Scientist: The surface this binder covers on bacterial phosphoribosylglycinamide formyltransferase is a stretch of loops with exposed hydrophobic side chains, bordered by charged helices.

The target sequence is: MTHRLAIILSGRGSNFEAIADAVARGEIPDTEIVAVISDVPSAPGLASARARGLPAHAVDRGAFANRRAHEEEVLQILAASGPDLICLAGYMRVLSPEFVGKFRGRILNVHPSLLPKYPGLESQRRALEAGETESGCTVHVVDQGTDTGPVVLQVRVPILPGDTPELLSGRILRREHEAYPEAIRRFLAAGRP

The binder, a 63-residue helical miniprotein, starts as: MREIMERLYKIDKASLSEEQFDLYSEAWTAAVPYVLDDPELRKHSKYTEEQVEEIYERFLAAR

The predicted pose of the binder on its target:
């Protein structure tokens, strides 16, 4: 059976591009991207989706009276698309408890730290300031918390002498682009949504 | 702005009523552009810093 992925993003979505490349190369077998959704109509990630021939949906928050109406439109697109798995790729909005509940166990996110270490903002700076010798990224299932759901895959990244937050962030991001597609492959192969 | 986001990040979202979550979500979305290292997102923010603070205070009042 073909697995169906939906991507939700607010910006460039470089992790989306990595996932799309992996799908196209057959590195995530029996899988297709059935929707790419953004709350920002001008998001470069949407333009990338269109250029790849993928279904792109702009759901502008400003077109809706409130957060619930906006999120309901996102939910309707997802229902029509029928994804098995939702991958967040730089989505800047908080998913409601209702949204998370409807897709319980079927939403992934990547965070640039070795969770549970350094959840939240500026994870790379905080790791450097703490004197860590390594950092990394974590692909996890989204639950009702923030950065707290079950881990699917962690990848360690060395902290090098002279690292700045920017240098470390770039090194971690490169590994995110490898980790996220692999985490998706493993998650789908385990037969769990 | 950073302080607002740090406080929001610590909130147990599952404990919020639907109405409290609406205010929480609005505060989060209003504050995010001011804490990202992305000048394009800040340039397109719909809220001034004062308005973000007012939105956050409405959330606190609803808690």
């Amino acid at each position: 059976m073909t697995h169906r992925l939906a991507i939700i993003l607010s910006g460039r979505g470089s992790n989306f591009e990595a996932i799309a490349d992996a799908v196209a190369r057959g590195e995530i077998p029996d899988t297709e991207i059935v929707a790419v959704i953004s709350d920002v109509p001008s998001a470069p990630g949407l333009a990338s989706a269109r250029a790849r021939g993928l279904p792109a949906h702009a759901v502008d928050r400003g077109a809706f009276a409130n957060r619930r109406a906006h999120e309901e439109e996102v939910l309707q697109i997802l229902a029509a698309s029928g994804p098995d798995l939702i991958c967040l790729a730089g989505y800047m909005r908080v998913l409601s408890p209702e949204f998370v509940g409807k897709f319980r166990g079927r939403i992934l996110n990547v965070h640039p730290s070795l969770l549970p270490k350094y959840p939240g903002l500026e994870s790379q700076r905080r790791a450097l300031e703490a004197g860590e010798t390594e950092s990394g990224c974590t692909v996890h299932v989204v639950d009702q918390g923030t950065d707290t759901g079950p881990v699917v895959l962690q990848v360690r990244v060395p902290i090098l002498p002279g690292d700045t937050p920017e240098l470390l962030s770039g090194r971690i991001l490169r590994r995110e682009h490898e980790a996220y597609p692999e985490a998706i492959r493993r998650f789908l192969a385990a037969g769990r949504p | 702005m950073r302080e607002i986001m740090e406080r929001l990040y610590k909130i147990d979202k599952a404990s919020l009523s639907e109405e409290q979550f609406d205010l929480y979500s609005e505060a989060w979305t209003a504050a995010v552009p001011y804490v990202l290292d992305d000048p394009e997102l800040r340039k397109h923010s719909k809220y001034t810093e004062e308005q973000v603070e007012e939105i956050y205070e409405r959330f606190l009042a609803a808690r």

How do they meet?

Colleague: Binder helix 2 lies along target M92, V94 and P97 and forms salt bridges with target R67 and R68. Helix 1 meets the target loop from G120 to E122. All structures and effects here are computed, not measured in experiments.

Scientist: With that design as the parent sequence, what does Y9I/F21L do?

Colleague: The mutant is predicted to bind far worse. In the parent, Y9 on helix 1 rests against target G120 and T146, while F21 on helix 2 sits among target R67, V94, S96 and P97. The mutant cannot be placed reliably, so its contacts are unknown. Smaller aliphatic side chains may cover these patches less well than rings, but neither edit can be singled out.

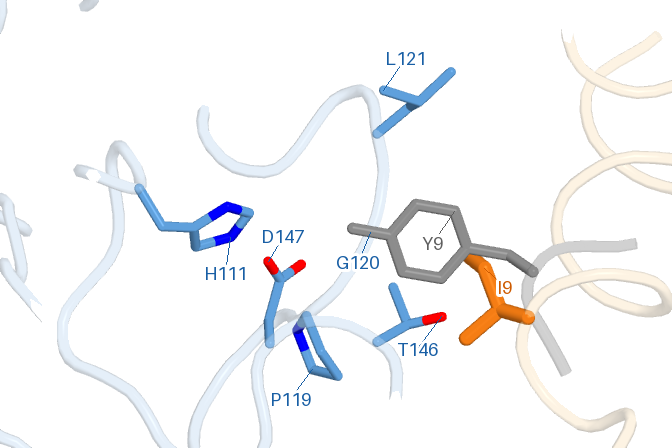
Y9I is shown near target G120, L121 and T146, with the old side chain gray, the new one orange and target residues blue. In every panel, a dashed line is a polar contact in that particular model; the text follows the consensus of the predictions, so the two can differ.

Scientist: What about K13I/S25A/K46R?

Colleague: Predicted binding is worse. Binder K13, in a loop, touches target V94 and hydrogen-bonds to target T146 and the G145 backbone. Isoleucine cannot make those bonds and meets target P97 instead, which may contribute to the loss. Binder A25 keeps the serine's contact with target R67, and R46 only grazes target R61.

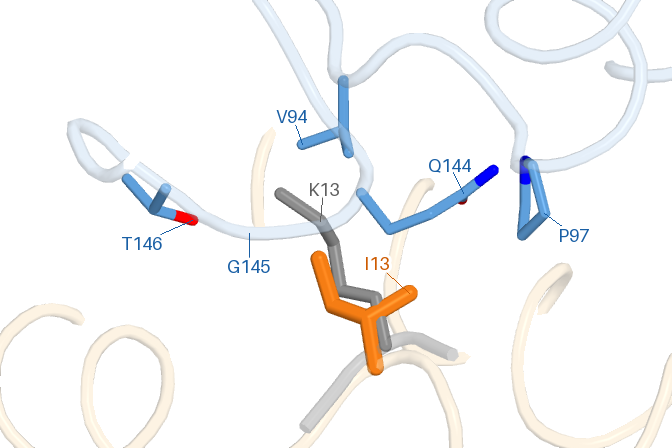
K13I is shown with target V94, P97, G145 and T146.

Scientist: And E18D/L36H, both on helix 2?

Colleague: It is predicted to bind about as well as the parent, which stays. The shorter aspartate loses the salt bridge to target R68, but also the glutamate's closeness to negative target E98, so the effects may offset. Histidine at binder position 36 lies against target M92, as leucine does.

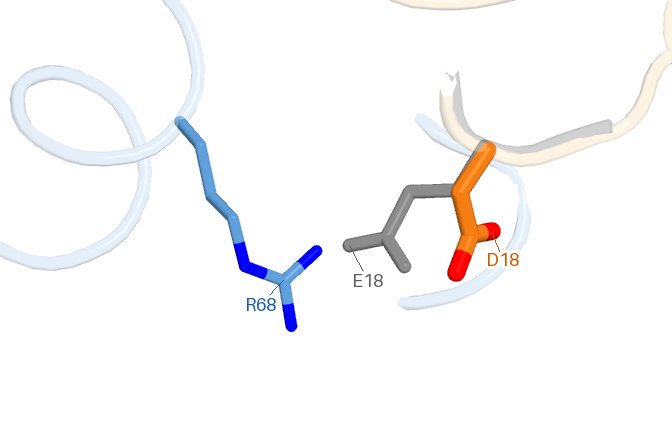
E18D is shown beside target R68.

Scientist: How does F21Y/S25T fare?

Colleague: Far worse, according to the prediction. Binder F21 and S25 both touch target R67, and the edits add a hydroxyl and a methyl group there. Crowding is conceivable, but there is no dependable model of the bound mutant to show it.

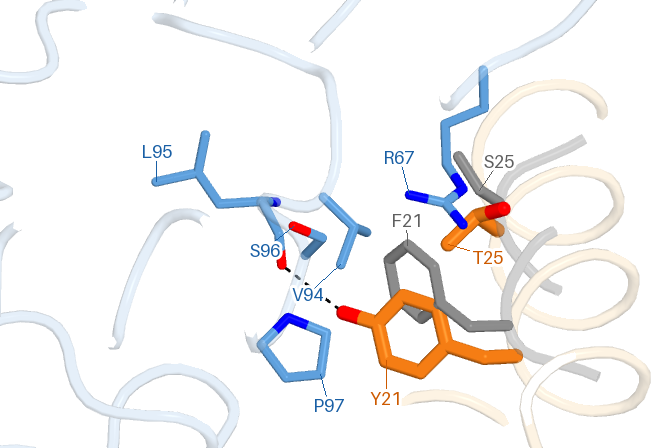
F21Y/S25T is shown with target R67 and V94 through P97.

Scientist: What happens with R2K/L36V?

Colleague: This mutant is predicted to bind better and becomes the parent sequence. On helix 1, lysine keeps the arginine's salt bridge to target E122 and also settles against that side chain. Valine retains the leucine's contact with target M92. A closer fit at E122 may help, though the edits are not separated.

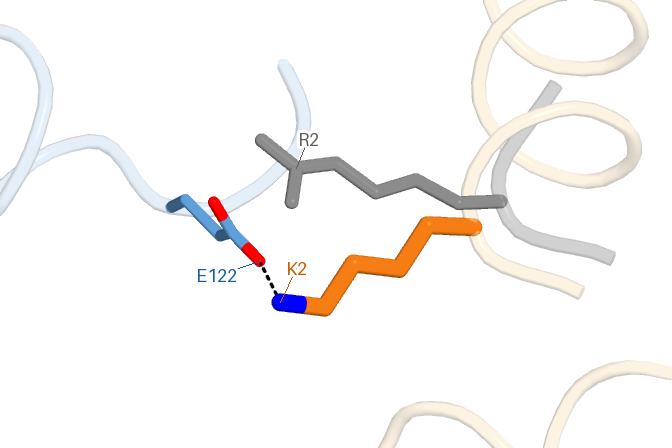
R2K is shown beside target E122.

Scientist: What comes of K13R/A14S/F21Y?

Colleague: It is predicted to bind worse. Binder R13 keeps the lysine's contacts and adds a hydrogen bond to the target G145 backbone, while S14 brushes target Q144. Binder Y21 bonds to the target L95 backbone but leaves target R67. Both mutants carrying F21Y lose ground, which suggests that phenylalanine suits this site better, although other edits accompany it each time.

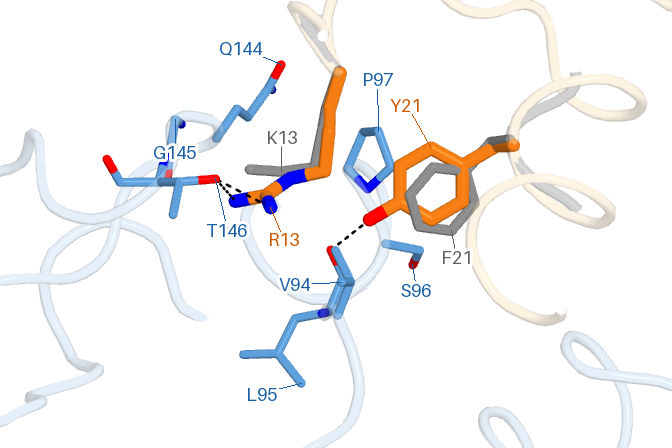
F21Y and K13R are shown with target V94, L95, P97, G145 and T146.

Scientist: And K13R/T29E?

Colleague: Predicted binding is essentially unchanged, so neither edit is kept. Arginine preserves the contact with target V94 and the hydrogen bond to target T146. On helix 2, T29 hydrogen-bonds to target R93, whereas glutamate forms salt bridges with target R61 and R93. Meanwhile binder V32 loses target M92, perhaps cancelling a gain.

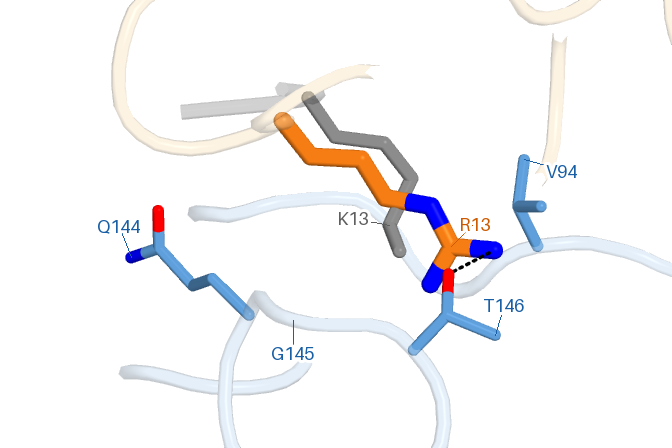
K13R is shown with target V94, Q144 and T146.

Scientist: What does Y9H/L41M do?

Colleague: The mutant is expected to bind worse. Histidine still meets target G120 and L121 but lacks the tyrosine's contact with target T146. On helix 3, L41 rests on target M92, which methionine hardly reaches. Either loss of packing could matter.

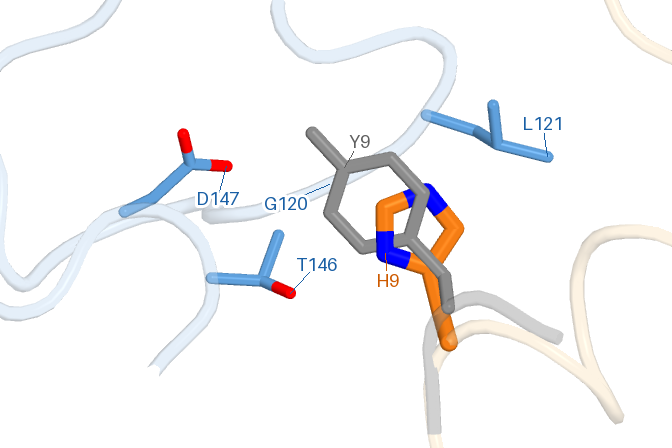
Y9H is shown with target G120, L121 and T146.

Scientist: How about D22T/D38R/E40D?

Colleague: That one is also predicted to bind worse. Neutral threonine gives up binder D22's salt bridge to target R67 and its contact with target R68. Shortening binder E40 removes a hydrogen bond to target S42, and the new R38 only skims the surface. The lost polar pairings are a plausible cause, even though binder E18 now pairs with target R67.

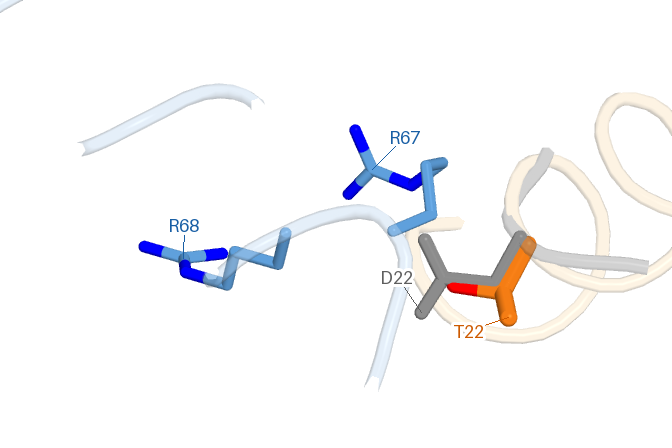
D22T is shown beside target R67 and R68.

Scientist: And T29E/V32A?

Colleague: Binding is predicted to stay about level, and the parent stands. Glutamate again replaces the threonine's hydrogen bond with salt bridges to target R61 and R93, while alanine keeps little of the valine's contact with target M92. Charge pairing may be compensating for lost packing, or both effects may be small.

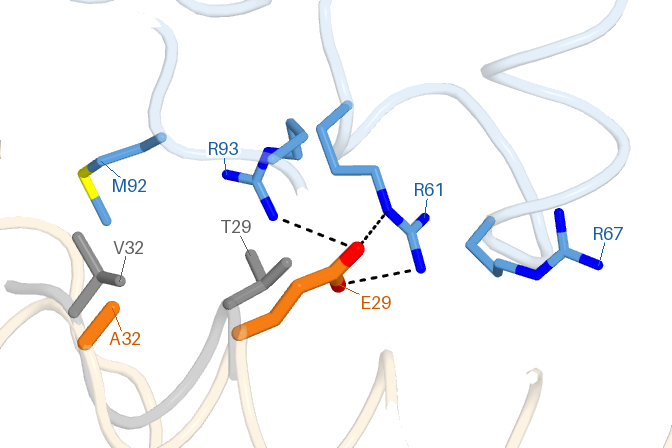
T29E/V32A is shown with target R61, M92 and R93.

Scientist: What about the loop edits K13L/D38K?

Colleague: They make no appreciable difference to predicted binding and are not carried forward. Leucine loses the hydrogen bond to target T146 and most of the contact with target V94. Binder D38 scarcely meets the target, whereas K38 lies against target M92. So the bond to T146 appears dispensable, at least in this combination.

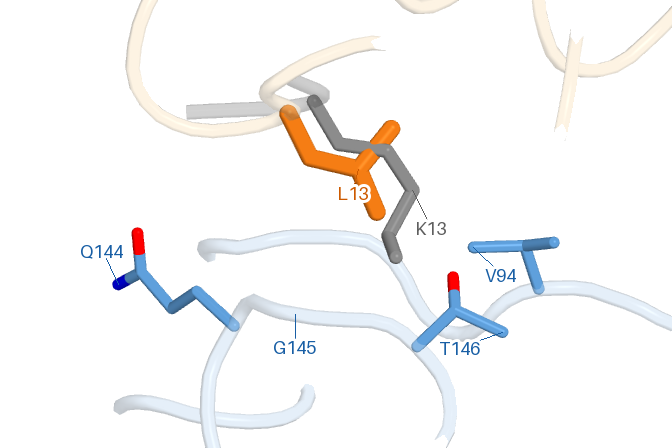
K13L is shown with target V94, Q144 and T146.

Scientist: What does Y9N/T29E/E40F give?

Colleague: A mutant predicted to bind better, which becomes the parent sequence. Binder N9 gives up target T146 but stays against target G120 and L121, adding a hydrogen bond to the L121 backbone. Binder E29 forms a salt bridge with target R93 and bonds to the target V94 backbone. On helix 3, F40 trades a hydrogen bond to target S42 for broad contact with target G11, V40, S42, A43 and P44, a largely nonpolar patch that should suit a ring.

The binder also shifts, and its K2 switches from target E122 to E129. Earlier mutants with T29E are neutral, which hints that the other edits or the combination matter.

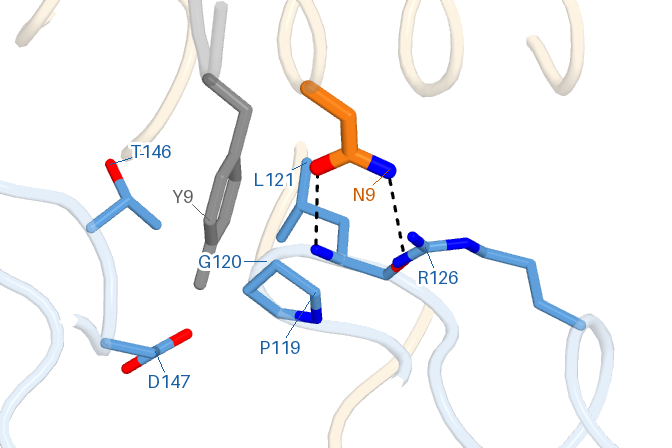
Y9N is shown with target G120, L121, R126 and T146.

Scientist: And D22E/E29T?

Colleague: The prediction is for worse binding. Binder E22 keeps the salt bridge to target R67 and adds a bond to its backbone. Threonine at position 29 still touches target R93, but loses the salt bridge and the bond to target V94. That suggests the glutamate at 29 is useful in this parent, though D22E may share the cost.

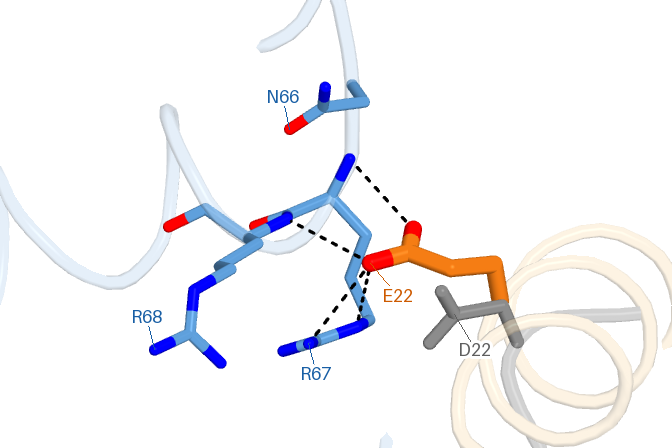
D22E is shown with target N66, R67 and R68.

Scientist: How does L8N/F21N compare?

Colleague: It is predicted to bind worse than the parent. Binder position 8 has only glancing contact with target L121 either way. Binder N21 hydrogen-bonds to target R67 and touches target P97, but no longer covers target V94 and S96. A small amide probably cannot replace the ring's nonpolar surface.

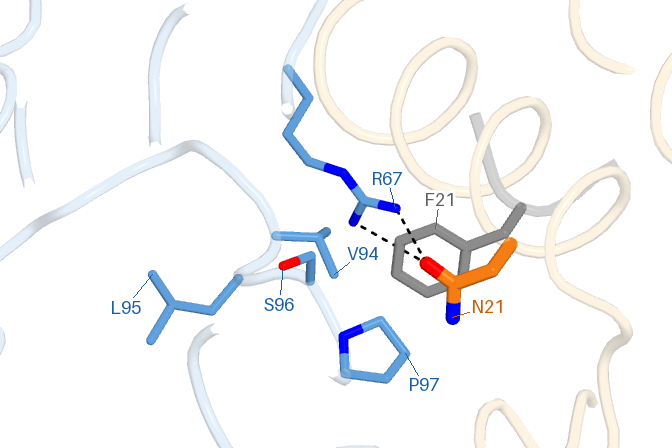
F21N is shown with target R67, V94, S96 and P97.

Scientist: What about M5E/V36L?

Colleague: This is predicted to bind better, and it takes over as the parent sequence. On helix 1, M5 lies against target L121 and E122. Glutamate leaves L121 but forms a salt bridge with target R125, which may outweigh its nearness to negative E122. Binder V36 has no steady contact in the shifted arrangement, while the longer leucine reaches target E122. Either edit could supply the gain.

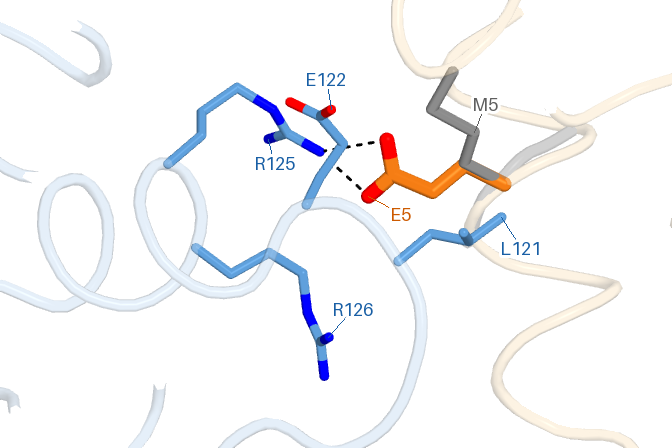
M5E is shown with target L121, E122 and R125.

Scientist: What happens with N9E/E29V/L41A?

Colleague: Predicted binding is much worse. In the parent, N9 bonds to the target L121 backbone, E29 pairs with target R61 and R93, and L41 rests on target M92. The edits remove a hydrogen-bond donor, a charge and hydrophobic bulk, respectively. No trustworthy bound structure emerges, so the cause stays unresolved.

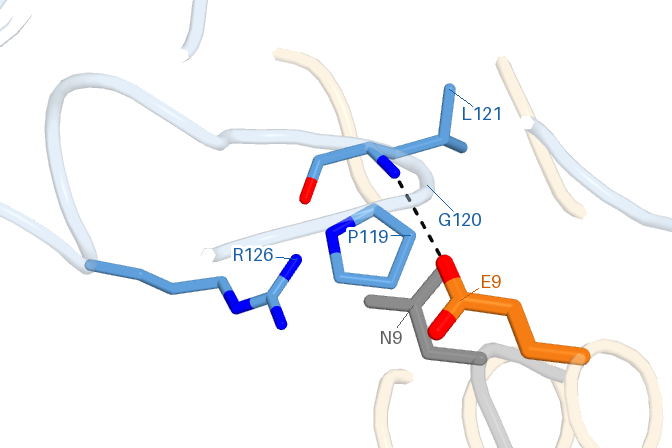
N9E is shown with target G120, L121 and R126.

Scientist: And N9S/W28M?

Colleague: This mutant, too, is predicted to bind far worse. Serine loses the asparagine's contacts with target G120 and L121, including the backbone bond. On helix 2, W28 spans target V94 and L121, while methionine reaches only V94. The salt bridges from binder K2 to target E129 and binder E5 to target R125 also disappear, suggesting that helix 1 sits differently.

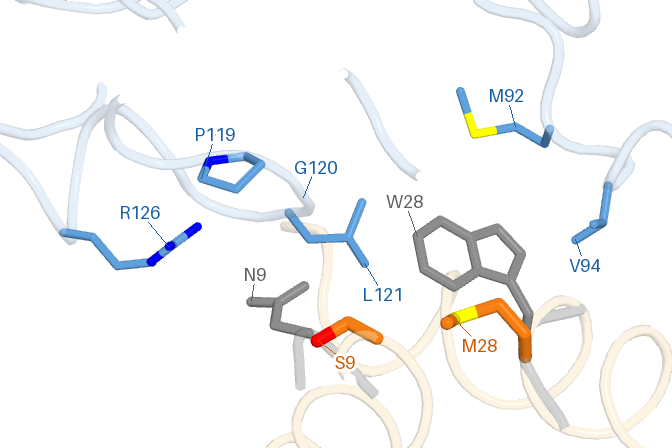
N9S/W28M is shown with target M92, V94, G120 and L121.

Scientist: What does N9F/E29Y/H44Y do?

Colleague: It is expected to bind far worse. Binder F9 touches target P119, G120 and T146 but cannot hydrogen-bond to target L121. Binder Y29 lies on target M92 and R93 without the glutamate's salt bridges, and Y44 keeps the histidine's contacts with target V40 and S42. Helix 1 again loses its salt bridges to target R125 and E129. The added aromatic surface apparently cannot replace these polar pairings.

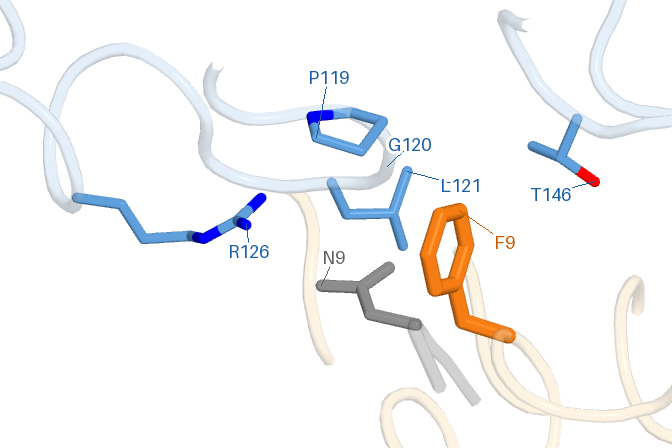
N9F is shown with target P119, G120, L121 and T146.

Scientist: Which design is best overall?

Colleague: The parent sequence reached with M5E/V36L, which is predicted to bind far better than the start, with a confidently modelled interface. It carries R2K/M5E/Y9N/T29E/E40F, and position 36 is back to leucine.

Its sequence is: MKEIEERLNKIDKASLSEEQFDLYSEAWEAAVPYVLDDPFLRKHSKYTEEQVEEIYERFLAAR

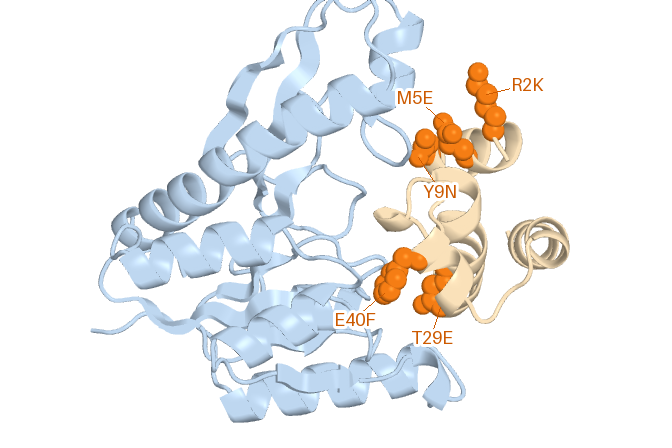
The final complex is shown with the target pale blue, the binder pale orange and side chains that differ from the start as orange spheres.

Scientist: So what does this target want from a binder?

Colleague: The predictions favor a hydrophobic center, with binder F21 against target V94 and P97, W28 spanning target V94 and L121, and L41 on target M92. They also favor a ring at binder position 40, over target V40 and P44.

Around that center, they favor acids facing the target's arginines: binder D22 at R67 and R68, binder E29 at R61 and R93, and binder E5 at R125. Binder K2 pairs with target E129, and asparagine at position 9 bonds to the target L121 backbone. Binder positions 13, 18 and 32 look more tolerant.

They disfavor replacing F21, even with tyrosine, trimming W28 or L41, removing the charge at 22 or 29, and exchanging N9 once it is in place. Every mutant combines edits, so each of these single-position preferences remains an inference.